Target, the pyruvate/ketoisovalerate oxidoreductase catalytic domain-containing protein from Desulfomonile tiedjei: MTELILCGRGGQGIVFLTRQLGQILTDLGRDVISSETHGMAVRGGSINSHLRIGPFLSPLIPFGNADFLISLDQGETGNNIHFLKPNGVVVENSVMAGEPGFKRIDASGIARSLGSVRLENVVILGYSSTLPGFPLSPAEIRSHLEKEPRERIRVQNLAAFDAGVQASSESS

Starting binder, an 83-residue minibinder: DEEARKKSLELLEKFKKGELSYDETIEKLKEILKEAREKKDPELQRYVSFVIYVVEQLAGGKRGEAVLTVQSKEGEVRYELRF

Here is the predicted structure of the unmutated complex.
């Protein structure tokens, strides 16, 4: 059983990320419950997603229970950190130095160099998939991304995912 | 149970309109949750827990949309609540 918080701002693709993870996990025969909340400011507003992998009876992760916090916006990390277990993993899209022990990647910068900052959610997914205890392997996620029938989107997603995976190798 | 889900949504709507207090709303929702546990109805338990969460967000002054998604190999069920 694994519990993830995904967070960011409107337009950063948190909902897409949550749905992709849910689809992959379900295809592999796992039960998934997720909930996401959008603030009134649709664009630029806070978004969080609770993703619980297993036969859970409550849609929300209790405070201090999440295994991973994946944040596309450094400001949203602080709004969600209370869900993370003491030994949980933080993955943060940022270039700035911050809390020791956070796994940081400039997902926005990488996505921009690939032609669109909107690919940042797929970049951080690639990075996250290399971390110990992440619920899906890079191969499992990549295999799912290869199924996208629209060639332009598939090529972009695969490039972004692979860039995220490569960034992890360069950091270790 | 569809009827229990409708009742839970009605309680949320009454709370939104100021027709029920926070305490009254939570108390009634917890009664429905208790019944769902006694019936061993996991889908209803998830839904009512989700409505309680939305009431808590609304009481804390937040407004927006919340979505619950339950997925298994048998399919996907999705619920949306505005608050």
């Amino acid at each position: 059983m694994t519990e993830l918080i995904l967070c960011g701002r409107g337009g950063q693709g948190i909902v897409f990320l949550t749905r992709q993870l849910g689809q992959i996990l379900t295809d592999l025969g796992r039960d998934v419950i997720s909930s996401e909340t959008h603030g009134m400011a649709v664009r630029g507003g806070s978004i969080n997603s609770h993703l619980r992998i297993g036969p859970f009876l409550s849609p929300l992760i209790p405070f201090g229970n999440a295994d991973f916090l994946i944040s596309l916006d450094q400001g949203e990390t602080g709004n969600n950190i209370h869900f993370l277990k003491p030994n949980g993993v933080v993955v943060e899209n940022s270039v700035m130095a911050g809390e020791p022990g956070f796994k940081r990647i400039d997902a926005s910068g990488i996505a921009r160099s690939l032609g669109s900052v909107r690919l940042e959610n797929v970049v951080i997914l690639g990075y996250s998939s290399t971390l110990p205890g992440f619920p899906l392997s890079p191969a499992e996620i990549r295999s799912h991304l290869e199924k996208e029938p629209r060639e332009r989107i598939r090529v972009q997603n695969l490039a972004a995912f692979d860039a995220g995976v490569q960034a992890s190798s360069e950091s270790s | 149970d569809e009827e229990a889900r409708k009742k839970s949504l009605e309680l949320l709507e009454k709370f939104k309109k100021g027709e029920l207090s926070y305490d009254e709303t939570i108390e009634k929702l917890k009664e429905i949750l208790k019944e769902a546990r006694e019936k061993k109805d996991p889908e209803l338990q998830r839904y009512v827990s989700f409505v309680i969460y939305v009431v808590e967000q609304l009481a804390g002054g937040k407004r927006g949309e919340a979505v619950l998604t339950v997925q298994s190999k048998e399919g996907e069920v999705r619920y949306e609540l505005r608050f």

The site centers on a target strand running from V32 to G39. Nearby lie a loop from F56 to L60, a helix bearing R19, G22, Q23 and T26, and M40 just beyond the strand's end. The binder pairs its first strand with the target's, making backbone hydrogen bonds from E65, V67, T69 and Q71 to target H38, E36, S34 and V32, respectively. Its third helix presents R46, F50 and Y53 to the strand and loop. All the structures and outcomes here are computational predictions of the interface, not measurements.

The first variant changes F to Y at position 50, E to Y at position 65 and F to I at position 83. In the starting binder, F50 rests on target S35 and P59, E65 pairs with target H38, and F83 lies against target T37. The modelled interface deteriorates sharply. No reliable binding arrangement emerges, so there are no new contacts to inspect, and any of the three mutations could be responsible. The starting design remains the current lead.

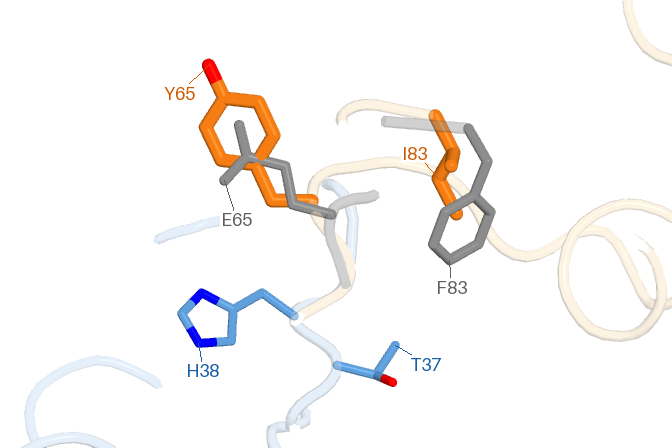
E to Y at position 65 and F to I at position 83, overlaid on the lead's pose near target T37 and H38, with old side chains gray, new ones orange and target residues blue. Throughout, dashed lines are the polar contacts of just the one model drawn; the discussion ignores those that don't recur across predictions.

The next variant makes two mutations in the first strand, V to A at position 70 and S to Y at position 72. V70 packs against target I33, while S72 only grazes target T26, R30 and D31. Predicted affinity decreases greatly, and the binder cannot be placed with confidence. Alanine may give up useful hydrophobic contact, or tyrosine may be too bulky for its surroundings. Neither mutation is kept.

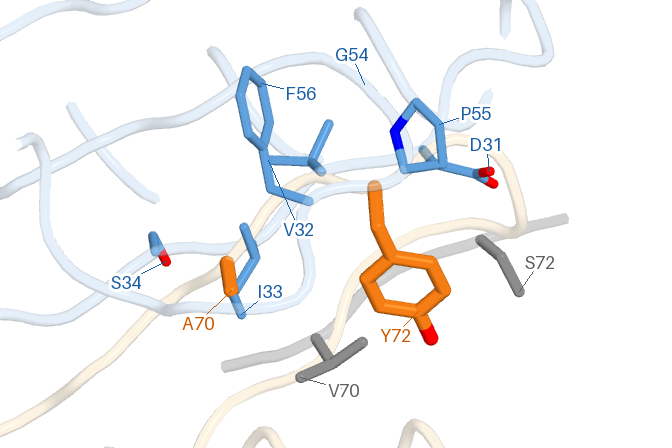
V to A at position 70 and S to Y at position 72, overlaid on the lead's pose beside target D31 to S34 and G54 to F56.

Another variant combines P to V at position 42, A to S at position 66 and R to S at position 78. P42 brushes target L57, A66 brushes target E36 and T37, and R78 sits near the similarly charged target R19. The modelled interface deteriorates badly, leaving no dependable pose. Such marginal contacts do not explain so large a loss, and the lead is unchanged.

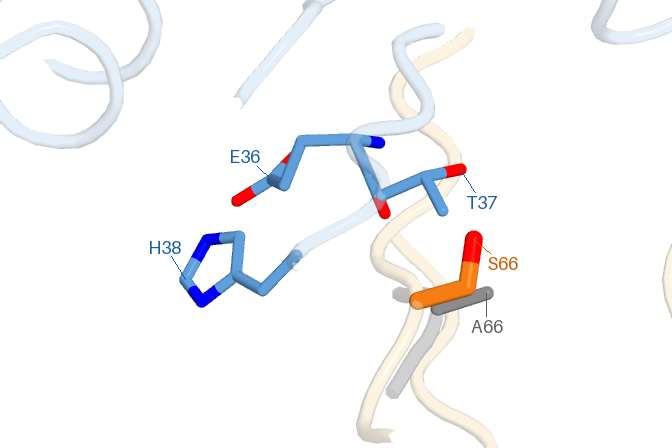
A to S at position 66, overlaid on the lead's pose beside target E36, T37 and H38.

Then comes a single mutation, R to V at position 63. This binder loop residue both packs on target M40 and shares a backbone hydrogen bond with it. Predicted affinity decreases steeply, with no convincing complex. Valine is short and branches near the backbone, so it plausibly cannot match arginine's reach along the methionine or adopt the same loop shape. R63 stays.

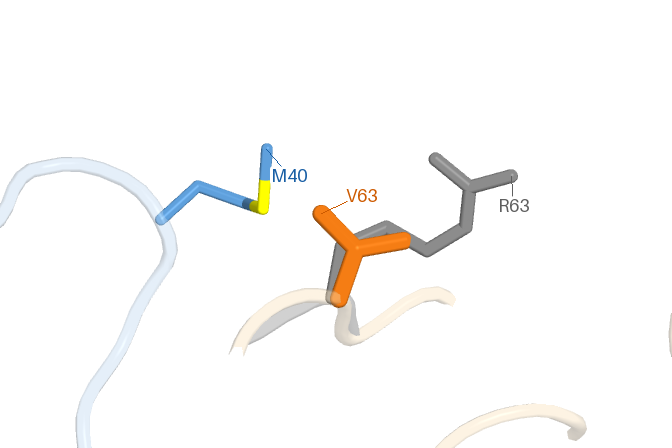
R to V at position 63, overlaid on the lead's pose next to target M40.

The following variant changes Q to H at position 71, E to Q at position 76 and R to K at position 78. Besides pairing with target V32, Q71 touches target G22 and T26. E76 has no steady partner, and R78 neighbors target R19. The modelled interface deteriorates, so the variant is dropped. H71 keeps the old contacts, adds packing on target V32 and I33, and hydrogen bonds to target S34, while Q76 stays free and K78 retains the like-charge pairing. However, binder R63 loses its backbone bond to target M40, which may outweigh the gains at the strand's other end.

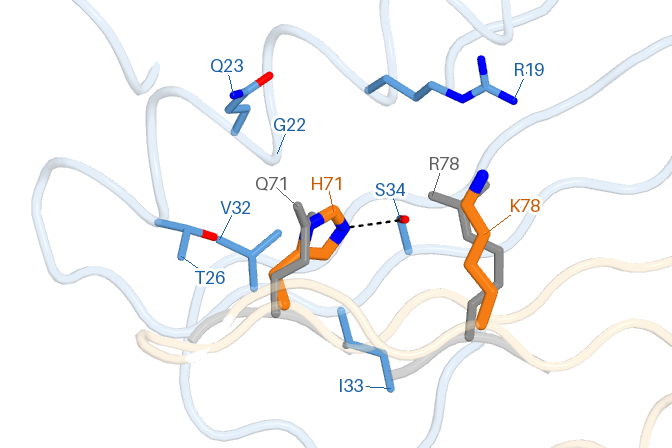
Q to H at position 71 and R to K at position 78, with target R19, G22, Q23, T26 and V32 to S34.

Q to G at position 71, made alone, removes the side chain that lies on target G22 and T26. Predicted affinity is essentially unchanged. That packing disappears, as does the contact of binder F50 with target S35, but the backbone bond to target V32 survives. This position apparently contributes mainly through its backbone. The lead keeps Q71.

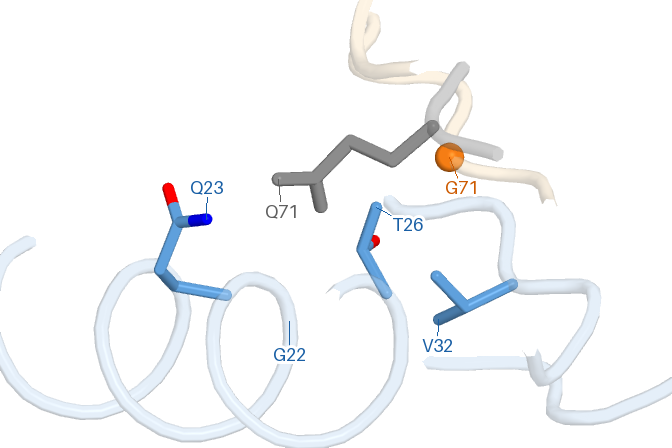
Q to G at position 71, with target G22, Q23, T26 and V32.

Next are R to Y at position 46 and E to I at position 76. R46 lies across target I33 and L57 and hydrogen bonds to the backbone of target F56, whereas E76 makes no lasting contact. The modelled interface deteriorates severely, and no trustworthy pose is found. A rigid ring may fit poorly where the flexible arginine lay, though the two mutations are not separated. Both are discarded.

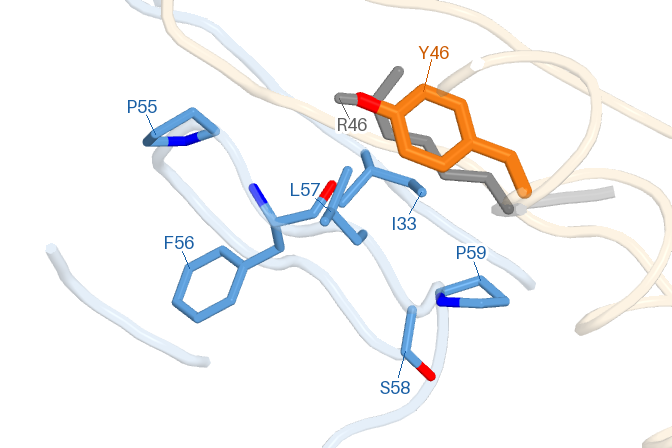
R to Y at position 46, overlaid on the lead's pose with target I33 and P55 to P59.

A further variant brings S to N at position 49, V to T at position 67 and E to T at position 80. S49 skims target L57, S58 and P59, V67 pairs with target E36, and E80 has no consistent target contact. Predicted affinity increases, and this becomes the current lead. N49 hydrogen bonds to the backbone of target L57 and packs on target S58, T67 preserves the strand pairing, and T80 remains unengaged. Elsewhere, binder R78 now packs on target R19, and binder F50 leaves target S35. Asparagine's longer polar reach is an appealing explanation, but the threonines, which suit strands, may also contribute.

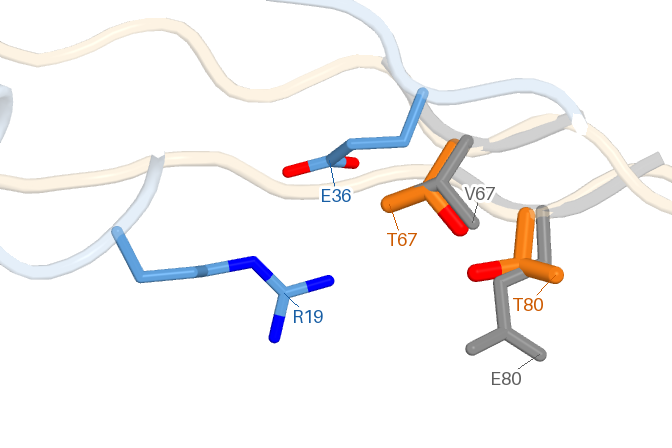
V to T at position 67 and E to T at position 80, with target R19 and E36.

On this background, V to I at position 70 enlarges a side chain that rests on target I33. The modelled interface improves, and I70 joins the current lead. Its partner is still target I33, so the extra carbon probably makes an existing hydrophobic contact snugger.

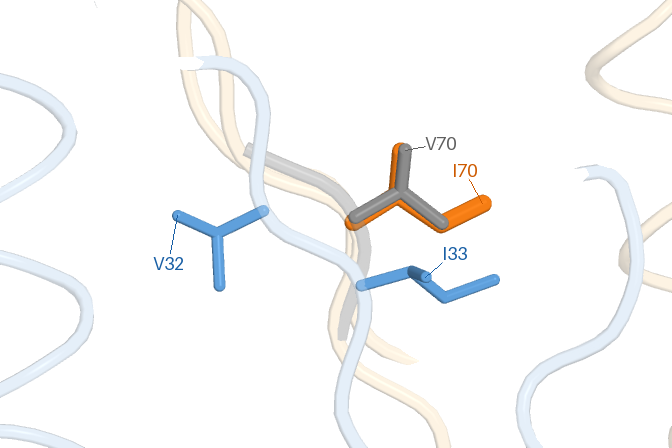
V to I at position 70, beside target V32 and I33.

The same contact with target I33 is then altered by I to T at position 70. Predicted affinity decreases. Threonine still reaches target I33, but it is smaller and brings a hydroxyl to a nonpolar surface. Together with the valine and alanine variants, this suggests a preference for hydrophobic bulk, and I70 is retained.

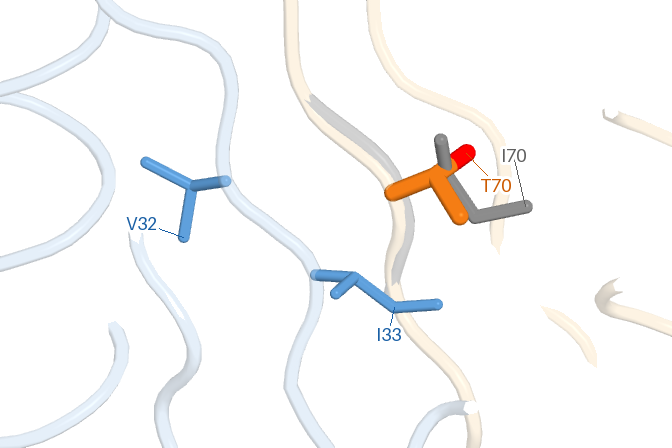
I to T at position 70, beside target V32 and I33.

The next variant changes Y to H at position 53, R to K at position 63 and L to E at position 68. Y53 hydrogen bonds to target T37 and packs on target L60, R63 holds target M40, and L68 sits against target I33 and P59. The modelled interface deteriorates greatly, and the lead stands. All three replacements keep their packing partners, and binder T67 gains a hydrogen bond with target S35, but the bonds to target T37 and M40 vanish. E68 also puts a charge against nonpolar residues, which is probably costly, though its share of the loss is unknown.

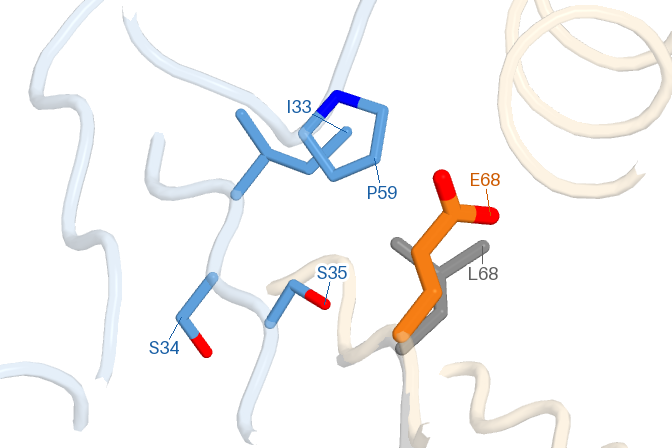
L to E at position 68, with target I33, S34, S35 and P59.

R to L at position 78 replaces the arginine that now packs on target R19 despite their shared charge. Predicted affinity decreases, so R78 stays. Leucine removes the like-charge pairing but hardly reaches target R19. The long side chain's contact seems to be worth more than any repulsion costs.

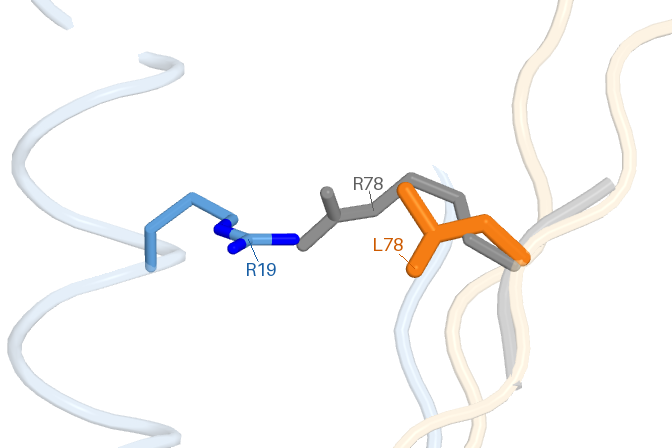
R to L at position 78, next to target R19.

Another variant pairs P to S at position 42 with A to H at position 66. P42 lightly touches target L57, and A66 lightly touches target E36 and T37. The modelled interface deteriorates markedly, and both are dropped. S42 remains peripheral, while H66 packs on target T37 and hydrogen bonds to it. Meanwhile, binder Y53 loses its bond to target T37, and binder R63 its backbone bond to target M40. The larger histidine may disturb its neighbors, although the loss of proline could matter too.

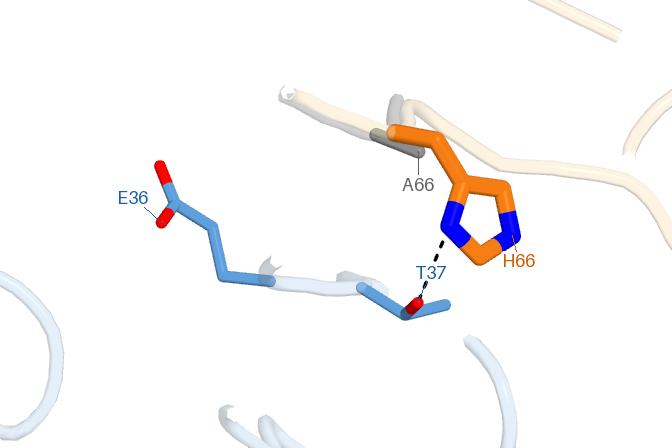
A to H at position 66, with target E36 and T37.

In the third helix, R to I at position 46 comes together with F to W at position 50. R46 contacts target I33, L57 and the backbone of F56, while F50 now rests only on target P59. Predicted affinity increases, making this the current lead. I46 gives up the hydrogen bond but packs on target I33, L57 and P59, and W50 keeps target P59 while hydrogen bonding to target S35. Binder L68 and I70 lose contact with target I33. Isoleucine likely suits this nonpolar patch, and tryptophan offers both a broad ring and a donor, but the credit belongs to the pair.

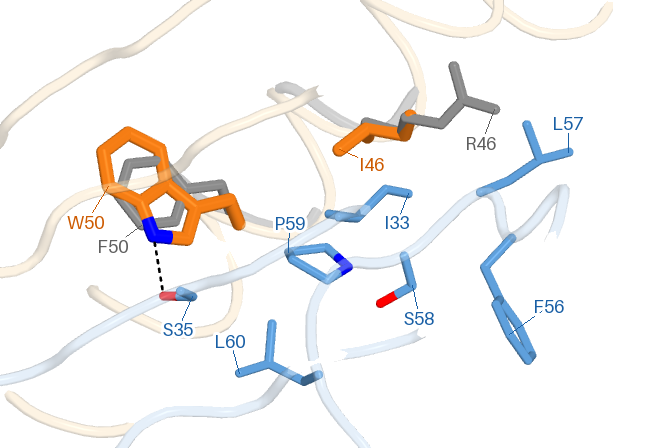
R to I at position 46 and F to W at position 50, with target I33, S35 and F56 to L60.

A variant of this lead changes Y to D at position 53, Q to G at position 71 and E to I at position 76. Y53 engages target T37 and L60, Q71 engages target G22, T26 and V32, and E76 has no stable partner. The modelled interface holds about level, and the lead is kept. D53 retains only target L60, G71 retains only its backbone bond, and binder I46 and W50 lose target P59 and S35, respectively. New packing of I76 on target Q23 and T26, and of binder T67 on target E36, may compensate.

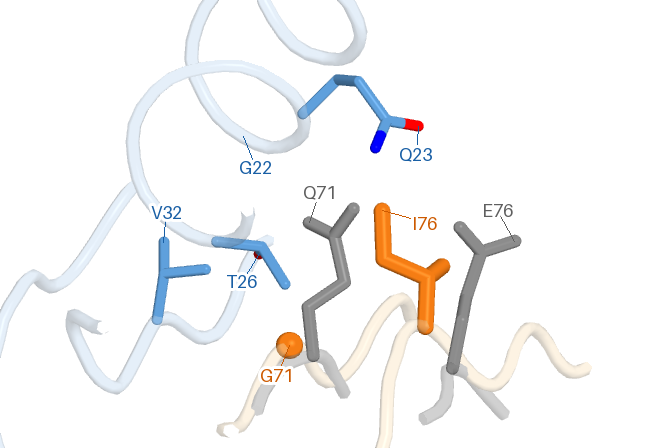
Q to G at position 71 and E to I at position 76, with target G22, Q23, T26 and V32.

The best design overall therefore carries I46, N49, W50, T67, I70 and T80. Its predicted affinity increases greatly over the start, and its interface is modelled with confidence.

Final binder: DEEARKKSLELLEKFKKGELSYDETIEKLKEILKEAREKKDPELQIYVNWVIYVVEQLAGGKRGEATLTIQSKEGEVRYTLRF

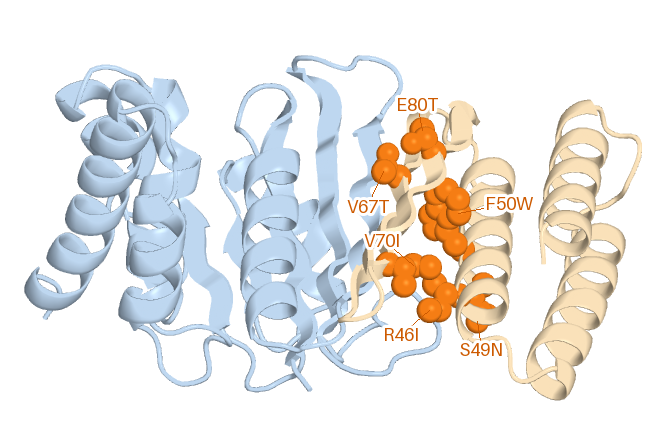
The final complex, with the target pale blue, the binder pale orange and the side chains that differ from the start as orange spheres.

For this target, the predictions favor a binder strand whose backbone at positions 65, 67, 69 and 71 pairs with target H38 through V32, with arginine at binder position 63 holding target M40. The side chain at 71 is dispensable. On the binder helix, they favor a branched hydrophobe at 46 together with tryptophan at 50 over target I33, L57, P59 and S35, and asparagine at 49 reaching the loop backbone. Binder Y53 and F83 cover target T37, though the tyrosine's hydrogen bond appears replaceable.

Isoleucine is preferred at binder position 70, a result established before its contact with target I33 was lost, and arginine outperforms leucine at 78 despite the nearby target R19. The predictions argue against valine at 63 and threonine at 70. Less certainly, since these came with other mutations, they discourage a charge at 68, tyrosine at 46, bulk at 66 or 72, and any new contact gained at the expense of the backbone bond to target M40.